# An antibody Fv against an EthD family reductase

The Fv covers a mixed surface on an EthD family reductase from Pseudomonadota: a helical stretch rich in alanine and leucine, a neighbouring strand, and loops bearing charged and polar side chains.

Target sequence: MIRITGTYVWREGARFDHETYEREHMALTRELLTPLGLTRLEAERFLHPKGPRAGEPVAATNAYFASLEQAQAALAQAGAQLAAHVAQYTDLQPQLRLSQLTSIA

Starting Fv: VH: QVQLVQSGAEVKKPGSSVKVSCKASGGTFIHLYIHWVRQAPGQGLEWMGEIEIMYDETDYNQRFKGRVTITADESTSTAYMELSSLRSEDTAVYYCARQPRYSFFNELDIWGQGTLVTVSS VL: DIVMTQTPLSLSVTPGQPASISCRSSQSAENEGGFNSLHWYLQKPGQSPQLLIYEGWIQASGVPDRFSGSGSGTDFTLKISRVEAEDVGVYYCMQSLQGPYTFGQGTKLEIK

Backbone model:
């Protein structure tokens, strides 16, 4: 199983609209990636009771695929459109990471 | 339609400075990095530096140490590159190129038409 | 500085035949997230460079399917499955992993 993670790391003076991200960006992500092999999609909101400090994550998207080929095809076909939507909810640049998962339990 | 339009060709004397402009249209200027790349006649491409418009932050190629200044004007959606203490070897075509801030891969997707700067005595 | 080395520096191809250009980086172009910070550009005669391939293999918008990219780490290849007259120009690879961003020397493609 392959996971693409997009993490948003806080920067001084930034903006992050969690409501638009969780509602609109996640809906777009599901719409574009489901026909491309998406098996699971998660949005993380990192909890900061006193607000985030620079360098701390504030949100992350986790998108799951059965294979590396499917994950790569999804980025190639939908990545640009997903990237274009980011400005609607944040000033932060997402940091992408690929990982291979092994189920233990 | 996204495009970058640069200022016209210039002829300069050694020791002077040149300031090349790069006007962006068809997108949101503050969501860009603007890069500057030059090409001497018959030569390859040389990266000079970049500016992140939103934060007004620059990064320069150390080969130009102290001679290159990159700025931007949000009100006109225009980036500038100033090269000082010109020498004959600075004769080149100067390109601006954009990188969308939210691009996942840092590619330079749209390039300006280029500005020829000729340095001669 | 990361040094990008292209081979060949010049290529003469009969129309309809394939072409292949190699780009080698002095260190891995792979970022911490597992993606390649390696891109391909074409500069046609008298024009500015245009993006062909990004992330080593993803075609830019409007680029014909005959252009493909492959590779990872330090070794990358641009392939043209069938060369056409409009493909004439100089091809450059570029790394954007770290500043200063650097280009290969260029590969001039000509029609035989």
């Amino acid at each position: 199983m392959i996971r693409i993670t997009g993490t948003y790391v806080w920067r001084e003076g930034a903006r992050f609209d969690h409501e638009t991200y969780e509602r609109e960006h996640m809906a777009l992500t599901r719409e574009l990636l489901t026909p491309l092999g998406l098996t699971r999609l998660e949005a993380e909101r990192f909890l900061h009771p006193k607000g985030p400090r620079a360098g701390e994550p504030v949100a992350a998207t986790n998108a799951y695929f059965a294979s590396l080929e499917q994950a790569q095809a999804a980025l190639a076909q939908a990545g640009a459109q997903l990237a274009a939507h980011v400005a609607q909810y944040t000033d932060l640049q997402p940091q992408l990471r690929l990982s291979q998962l092994t189920s233990i339990a | 339609q996204v495009q970058l339009v640069q200022s016209g060709a210039e002829v300069k004397k050694p020791g002077s400075s040149v300031k090349v402009s790069c006007k962006a249209s068809g997108g949101t200027f503050i969501h860009l990095y603007i890069h500057w790349v030059r090409q001497a006649p018959g030569q390859g491409l040389e990266w000079m530096g970049e500016i992140e418009i939103m934060y007004d932050e620059t990064d320069y190629n150390q080969r130009f140490k102290g001679r290159v200044t990159i700025t931007a004007d949000e009100s006109t959606s225009t980036a500038y590159m100033e090269l000082s203490s010109l020498r004959s070897e600075d004769t080149a075509v100067y390109y601006c190129a954009r990188q969308p801030r939210y691009s996942f891969f840092n590619e330079l997707d749209i390039w300006g038409q280029g500005t020829l700067v000729t340095v001669s005595s | 500085d990361i040094v990008m080395t292209q081979t060949p520096l010049s290529l003469s191809v009969t129309p309809g035949q394939p072409a292949s250009i190699s780009c080698r980086s002095s260190q891995s172009a792979e970022n911490e997230g597992g993606f390649n910070s390696l891109h391909w550009y074409l500069q046609k005669p008298g024009q500015s460079p245009q993006l062909l391939i990004y992330e080593g293999w993803i075609q830019a918008s409007g680029v014909p399917d005959r252009f493909s990219g492959s590779g990872s780490g330090t070794d990358f290849t641009l392939k043209i499955s069938r060369v056409e007259a409009e493909d004439v120009g100089v091809y450059y690879c570029m790394q954007s992993l770290q500043g200063p961003y650097t280009f290969g020397q260029g590969t001039k493609l000509e029609i035989k």

Binder residues are marked HC (heavy chain) or LC (light chain), and numbering is sequential along each chain. At the start, the HC meets target Arg11, Asp91 and Gln93 in the loops and reaches across to the helical stretch, while the LC lies against target Gln72, Leu75, Ala76 and the strand from Leu96 to Leu98.

All structures and effects here are computational predictions assessed at the interface, not measurements. Each design is made from the template, meaning the best design so far.

## The target loops and the HC around them

With HC Tyr33→Ile/Arg101→Tyr/Asn106→Arg, predicted binding is stronger, and this design becomes the template. HC Arg101 holds a positive charge close to target Arg11. Tyrosine removes that charge, keeps the hydrogen bonds to the target Asp91 backbone and to Gln93, and adds packing against Asp91. HC Ile33 gives up the old tyrosine's hydrogen bond to target Gln93 and only grazes it, while HC position 106 has no lasting contact before or after.

Elsewhere, HC Tyr55 gains a hydrogen bond to target Asp91, and HC His31 no longer rests on target Ala87. Relief of charge repulsion is a plausible reason for the gain, but the mutations' separate effects are unknown.

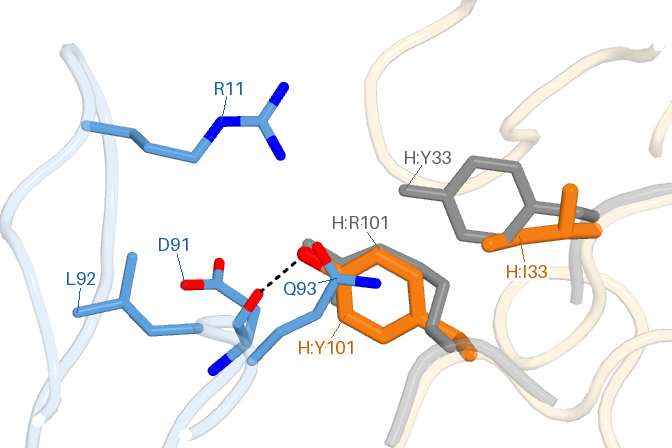
HC Arg101→Tyr/Tyr33→Ile near target Arg11, Asp91 and Gln93, with old side chains in gray, new ones in orange and target residues in blue. Only one of the repeated predictions is pictured each time, with dashes for its possible hydrogen bonds; only those that persist from model to model count as bonds in the text.

HC Tyr55→Glu sends computed binding down sharply. In the template, the ring rests against target Arg11 and the tyrosine hydrogen bonds to Asp91. The variant cannot be placed reliably on the target. Glutamate might pair with the arginine, but it probably sacrifices the ring packing and crowds more negative charge near target Asp91, HC Glu52 and HC Glu57.

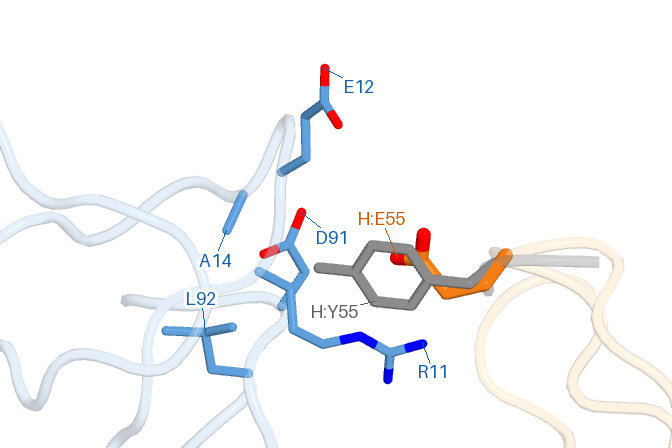
HC Tyr55→Glu, overlaid on the template's pose, near target Arg11, Glu12 and Asp91.

For HC Glu52→Leu/Glu107→Pro with LC Ala29→Leu, predicted affinity decreases greatly. Of the original residues, only HC Glu52 steadily contacts the target, through a salt bridge to Arg11 that leucine cannot form. That loss is a likely cause, though proline could also distort CDR-H3. The modelled complex is too uncertain to distinguish these explanations.

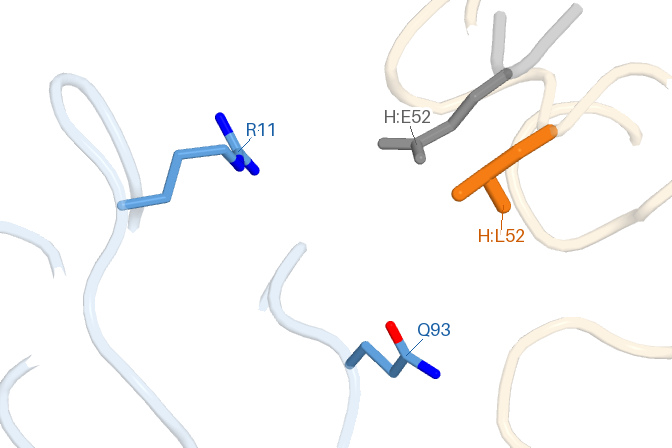
HC Glu52→Leu beside target Arg11 and Gln93.

HC Leu32→Phe is predicted to strengthen binding and is carried forward in the template. Neither side chain at this CDR-H1 position makes a steady contact with the target, so the contacts do not explain the gain. The larger ring may help support the binding loops from within the antibody.

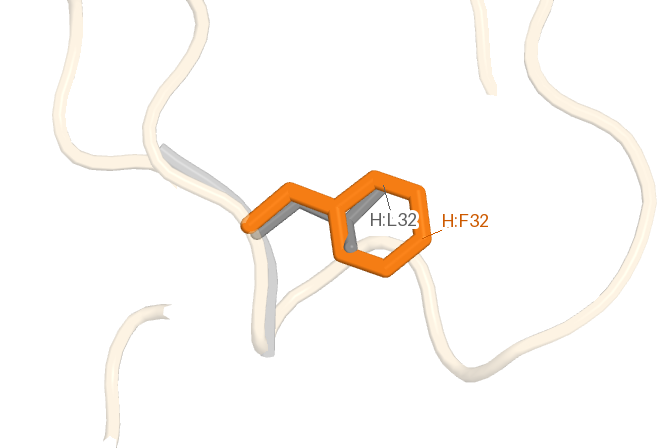
HC Leu32→Phe, with no target residue close enough to be drawn.

## The helical face and its borders

After HC Tyr102→Lys, predicted binding is far weaker. This CDR-H3 tyrosine lies against target Val86, Ala87, Thr90 and Asp91, where helix gives way to loop, and hydrogen bonds to the Thr90 backbone. No dependable structure emerges for the variant. A flexible, charged lysine is presumably a poor substitute for a broad ring here, even with an aspartate nearby.

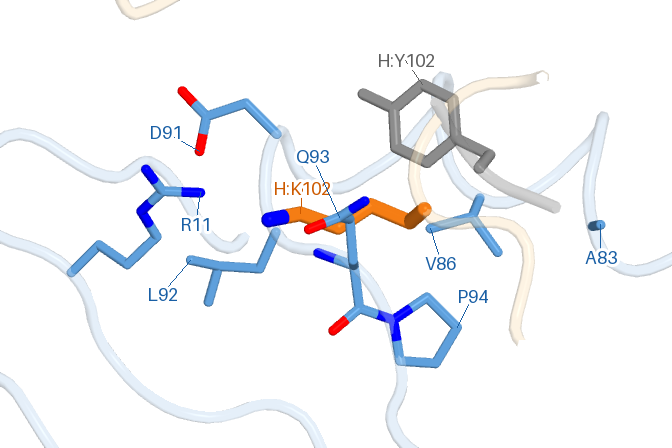
HC Tyr102→Lys, overlaid on the template's pose, near target Val86, Asp91 and Leu92.

HC Glu52→Asp/Glu57→Tyr/Tyr102→His is predicted to weaken binding severely. Both glutamates form salt bridges with target Arg11 in the template. Aspartate keeps the charge with less reach, tyrosine drops it, and histidine offers target Val86 and Ala87 a smaller, more polar ring. Any of these could contribute, and the new contacts cannot be read with confidence.

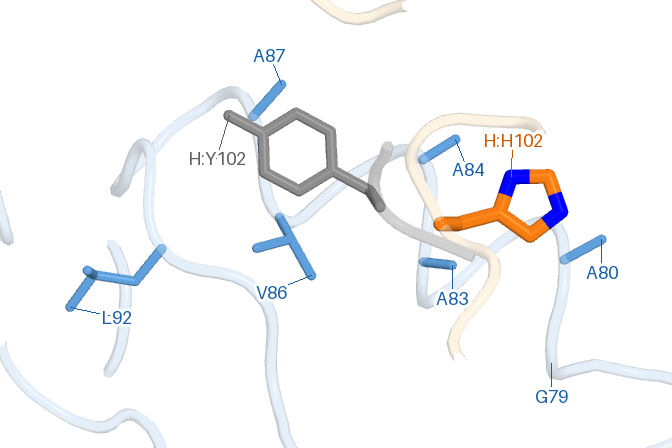
HC Tyr102→His, overlaid on the template's pose, near target Ala83, Val86 and Ala87.

With HC Glu57→Trp/Phe104→Met plus LC Trp57→His, computed binding goes down steeply. In the template, HC Phe104 fills a nonpolar patch between helix and strand, made of target Leu75, Gly79, Leu82, Ala83, Pro94 and Leu96. Methionine is hydrophobic too, but may cover it less well than a flat ring. The design also removes an acidic partner of target Arg11 and shrinks the LC ring lying on target Gln72 and Ala76. Its placement is unreliable, and the loss cannot be assigned to one mutation.

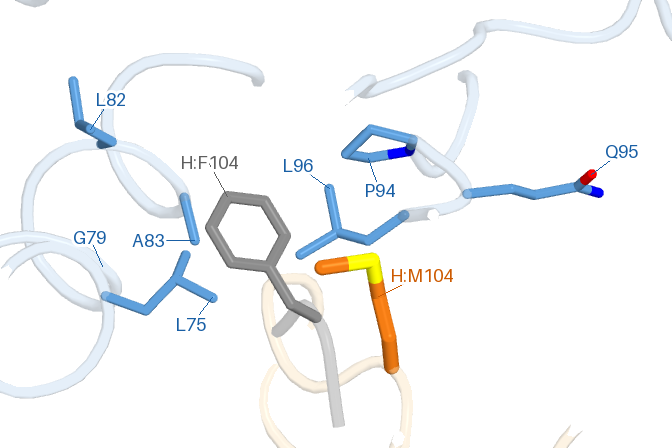
HC Phe104→Met, overlaid on the template's pose, near target Leu75, Leu82, Pro94 and Leu96.

LC Ile58→Met leaves predicted binding about the same, so the template keeps isoleucine. This CDR-L2 residue touches target Ala76, and the longer methionine also reaches Leu75. The extra contact brings no clear benefit, which suggests that either nonpolar side chain covers this part of the helix adequately.

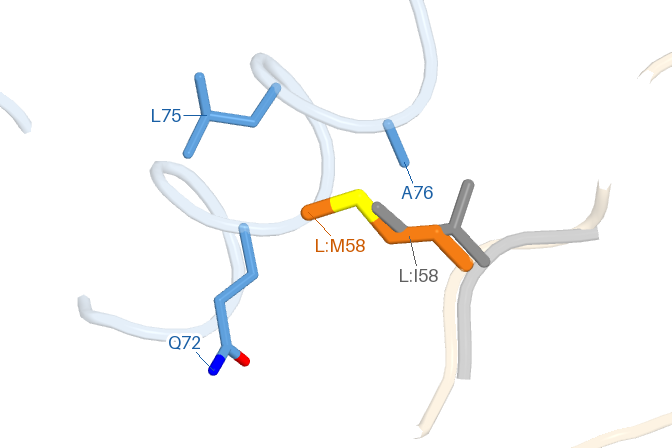
LC Ile58→Met beside target Gln72, Leu75 and Ala76.

With HC Met54→Arg, predicted affinity decreases. The CDR-H2 methionine rests against target Asp91. Arginine retains that packing and adds both a salt bridge to Asp91 and a hydrogen bond to the target Gly13 backbone. Over on the helix, however, HC Phe104 loses contact with target Leu75 and Gly79. Polar bonds must compete with water, and these may be worth less than the nonpolar packing that is lost.

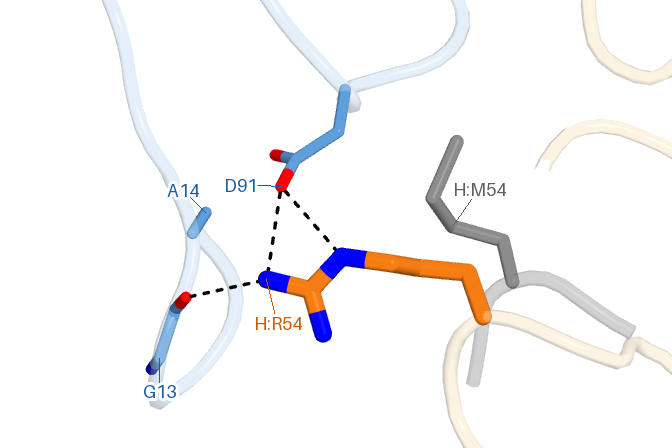
HC Met54→Arg near target Gly13, Ala14 and Asp91.

LC Trp57→Phe has little effect on computed binding and is not kept. Tryptophan covers target Gln72 and Ala76, whereas the smaller ring meets only Gln72. Meanwhile HC Phe105 picks up a contact with target Leu96, which may offset the loss.

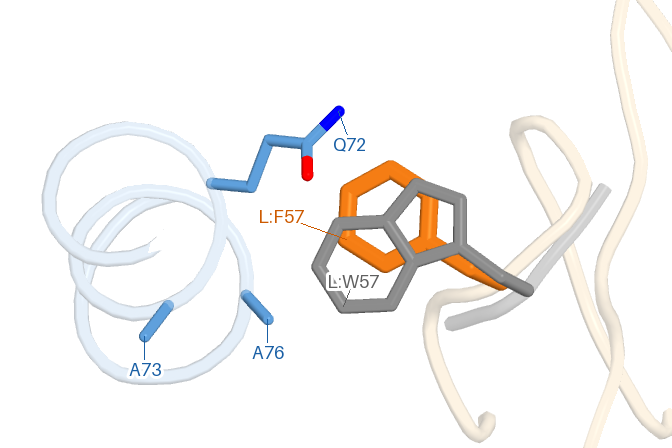
LC Trp57→Phe beside target Gln72, Ala73 and Ala76.

## The target strand, the adjoining loop and the periphery

For HC Tyr101→Leu with LC Glu32→Trp/Gly33→Met, predicted binding is much weaker. In the template, these CDR-L1 residues hold the target strand through their backbones, LC Glu32 bonding to target Arg97 and LC Gly33 to the target Leu98 backbone. Bulky replacements could disturb that close approach, especially at glycine, which allows backbone shapes other residues resist. HC Leu101 also lacks the ring that lies on target Asp91 and Gln93. Without a trustworthy structure, both explanations remain open.

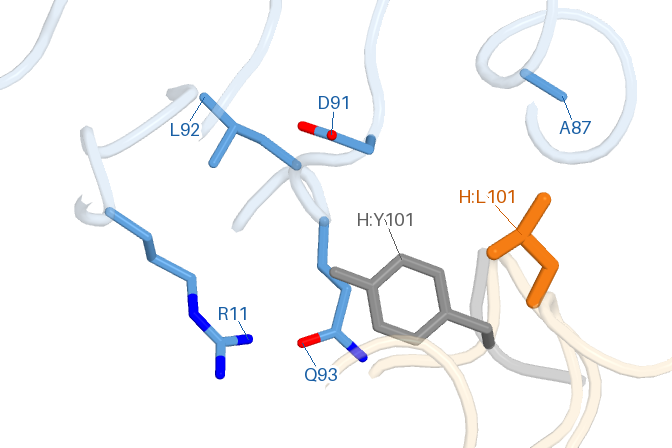
HC Tyr101→Leu, overlaid on the template's pose, near target Arg11, Asp91 and Gln93.

Combining HC Tyr101→Arg with LC Gly33→Asn/Phe35→Leu is predicted to weaken binding greatly, and yields no reliable complex. LC Phe35 spans target Leu75, Leu96, Arg97 and Leu98, a surface that leucine probably covers less fully. Asparagine replaces the glycine beside the strand, and arginine restores the charge that sits near target Arg11 in the starting design. That design still docks with HC Arg101, so the LC mutations may well contribute.

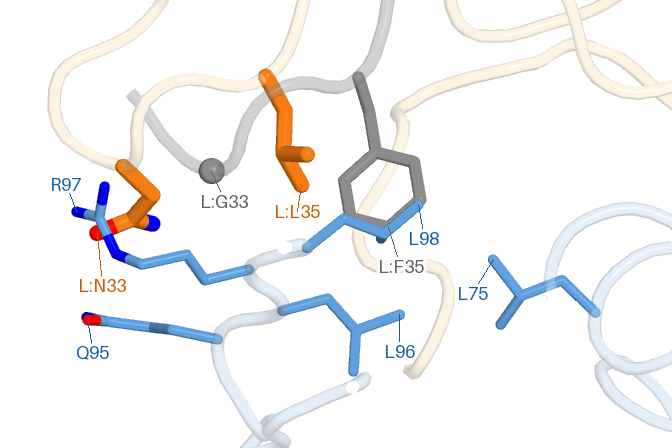
LC Phe35→Leu/Gly33→Asn near target Leu75, Leu96, Arg97 and Leu98.

After HC Thr28→Ile, predicted affinity is essentially unchanged, and the template stays. Neither residue at this CDR-H1 position has a persistent target contact, so the added hydrophobic surface apparently finds nothing to cover.

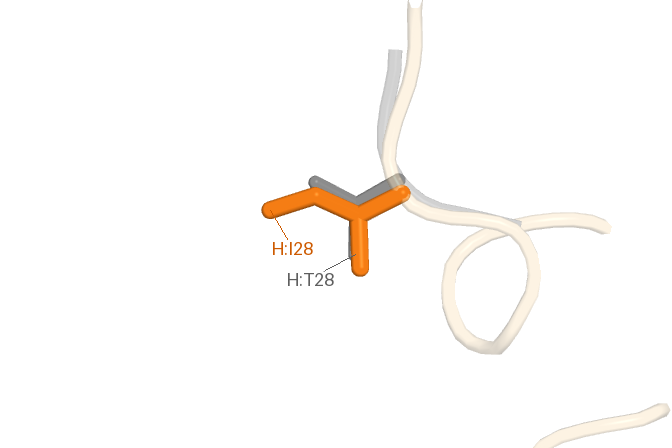
HC Thr28→Ile, with no target residue near enough to appear.

HC Met54→Arg together with LC Gly33→Asn/Trp57→Phe drives computed binding far down. The template residues touch target Asp91, the Leu98 backbone, and Gln72 and Ala76, respectively; the variant's contacts are uncertain. Alone, HC Arg54 causes a more moderate loss and LC Phe57 is about neutral. Suspicion therefore falls on replacing LC Gly33, although the mutations could also interact.

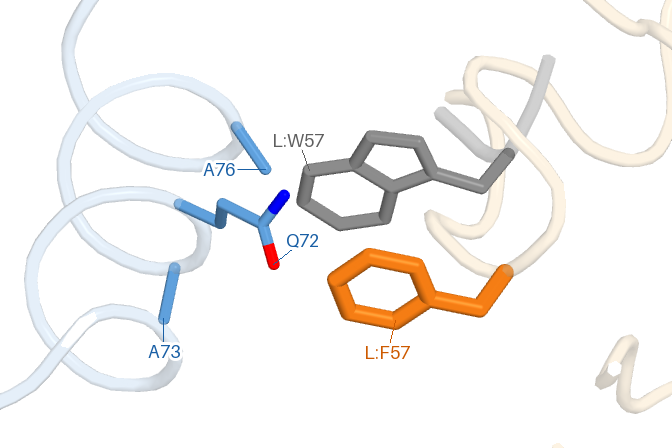
LC Trp57→Phe near target Gln72, Ala73 and Ala76.

With HC Tyr102→Arg/Ser103→Tyr and LC Gly33→Glu, predicted affinity decreases drastically. Arginine takes away the ring lying on target Val86 and Ala87. HC Ser103 only brushes target Ala83, and there may be no room for tyrosine, while glutamate could upset the LC backbone's pairing with target Leu98. The complex is poorly defined, but the result agrees with the other losses involving HC Tyr102 or LC Gly33.

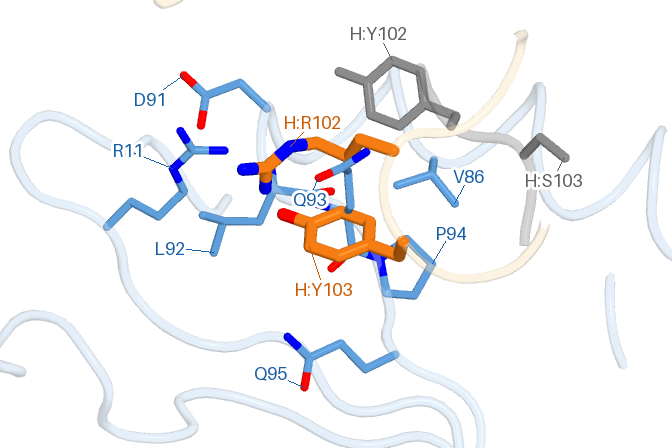
HC Tyr102→Arg/Ser103→Tyr, overlaid on the template's pose, near target Val86, Asp91, Gln93 and Pro94.

LC Ala29→Leu on its own leaves computed binding roughly level and is not adopted. Neither side chain at this CDR-L1 position engages the target consistently. The large loss when it accompanies HC Glu52→Leu/Glu107→Pro thus probably comes from one or both HC mutations.

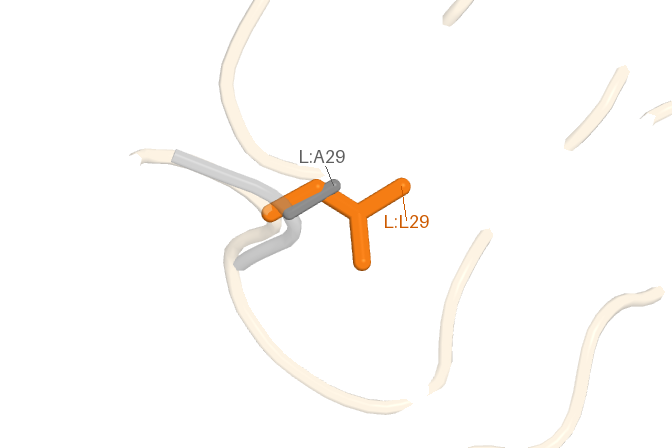
LC Ala29→Leu, with no target residue within drawing distance.

For HC Tyr101→Phe, predicted binding holds about steady, and the template retains tyrosine. Phenylalanine still lies against target Asp91 and Gln93, and its backbone still bonds to Gln93. Only the hydrogen bond to the target Asp91 backbone disappears with the hydroxyl, suggesting that this bond adds little and that the ring is enough.

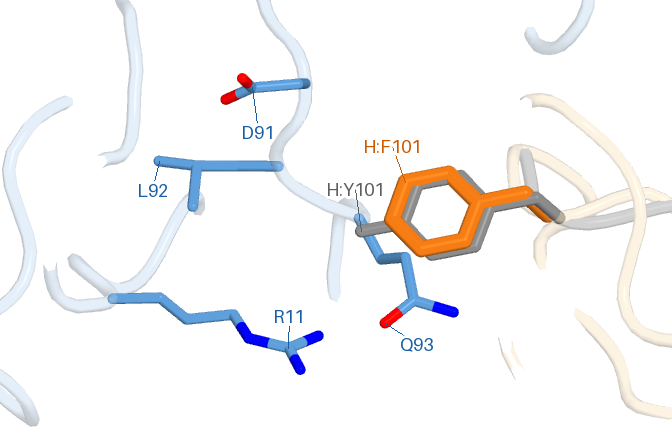
HC Tyr101→Phe near target Arg11, Asp91, Leu92 and Gln93.

## The whole interface

The best design overall carries HC Leu32→Phe/Tyr33→Ile/Arg101→Tyr/Asn106→Arg with an unchanged LC. Its predicted binding is stronger than the starting Fv's, and its interface is modelled with confidence.

Final Fv: VH: QVQLVQSGAEVKKPGSSVKVSCKASGGTFIHFIIHWVRQAPGQGLEWMGEIEIMYDETDYNQRFKGRVTITADESTSTAYMELSSLRSEDTAVYYCARQPYYSFFRELDIWGQGTLVTVSS VL: DIVMTQTPLSLSVTPGQPASISCRSSQSAENEGGFNSLHWYLQKPGQSPQLLIYEGWIQASGVPDRFSGSGSGTDFTLKISRVEAEDVGVYYCMQSLQGPYTFGQGTKLEIK

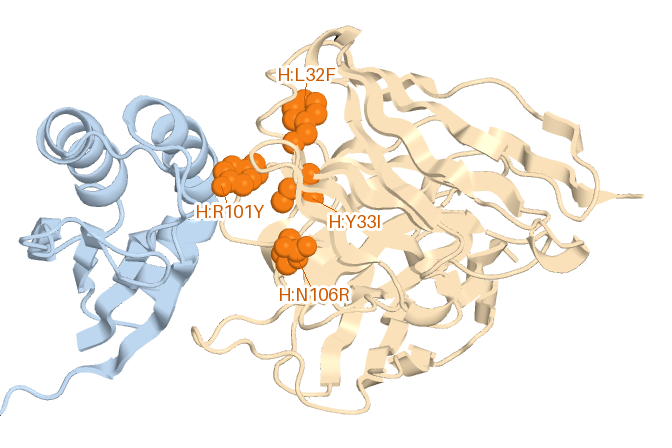
The final complex, with the target in pale blue, the binder in pale orange and side chains that differ from the start as orange spheres.

On this target, the predictions favor aromatic rings across the interface: HC Tyr55 on target Arg11, tyrosine or phenylalanine at HC 101 on target Asp91 and Gln93, and HC Tyr102 at the helix's end. They also favor keeping HC Phe104 and LC Phe35 on the nonpolar surface between helix and strand, HC Glu52 and Glu57 paired with target Arg11, and LC Gly33 against the strand, although these positions are changed only in combinations. HC Phe32 helps without a steady target contact. LC 57 accepts tryptophan or phenylalanine, and LC 58 isoleucine or methionine.

The predictions disfavor trading HC Tyr55 or Tyr102 for a charged side chain, as well as combinations that alter the glutamates around target Arg11 or enlarge LC Gly33. They also disfavor arginine at HC 54, where a new salt bridge comes with poorer packing on the helix.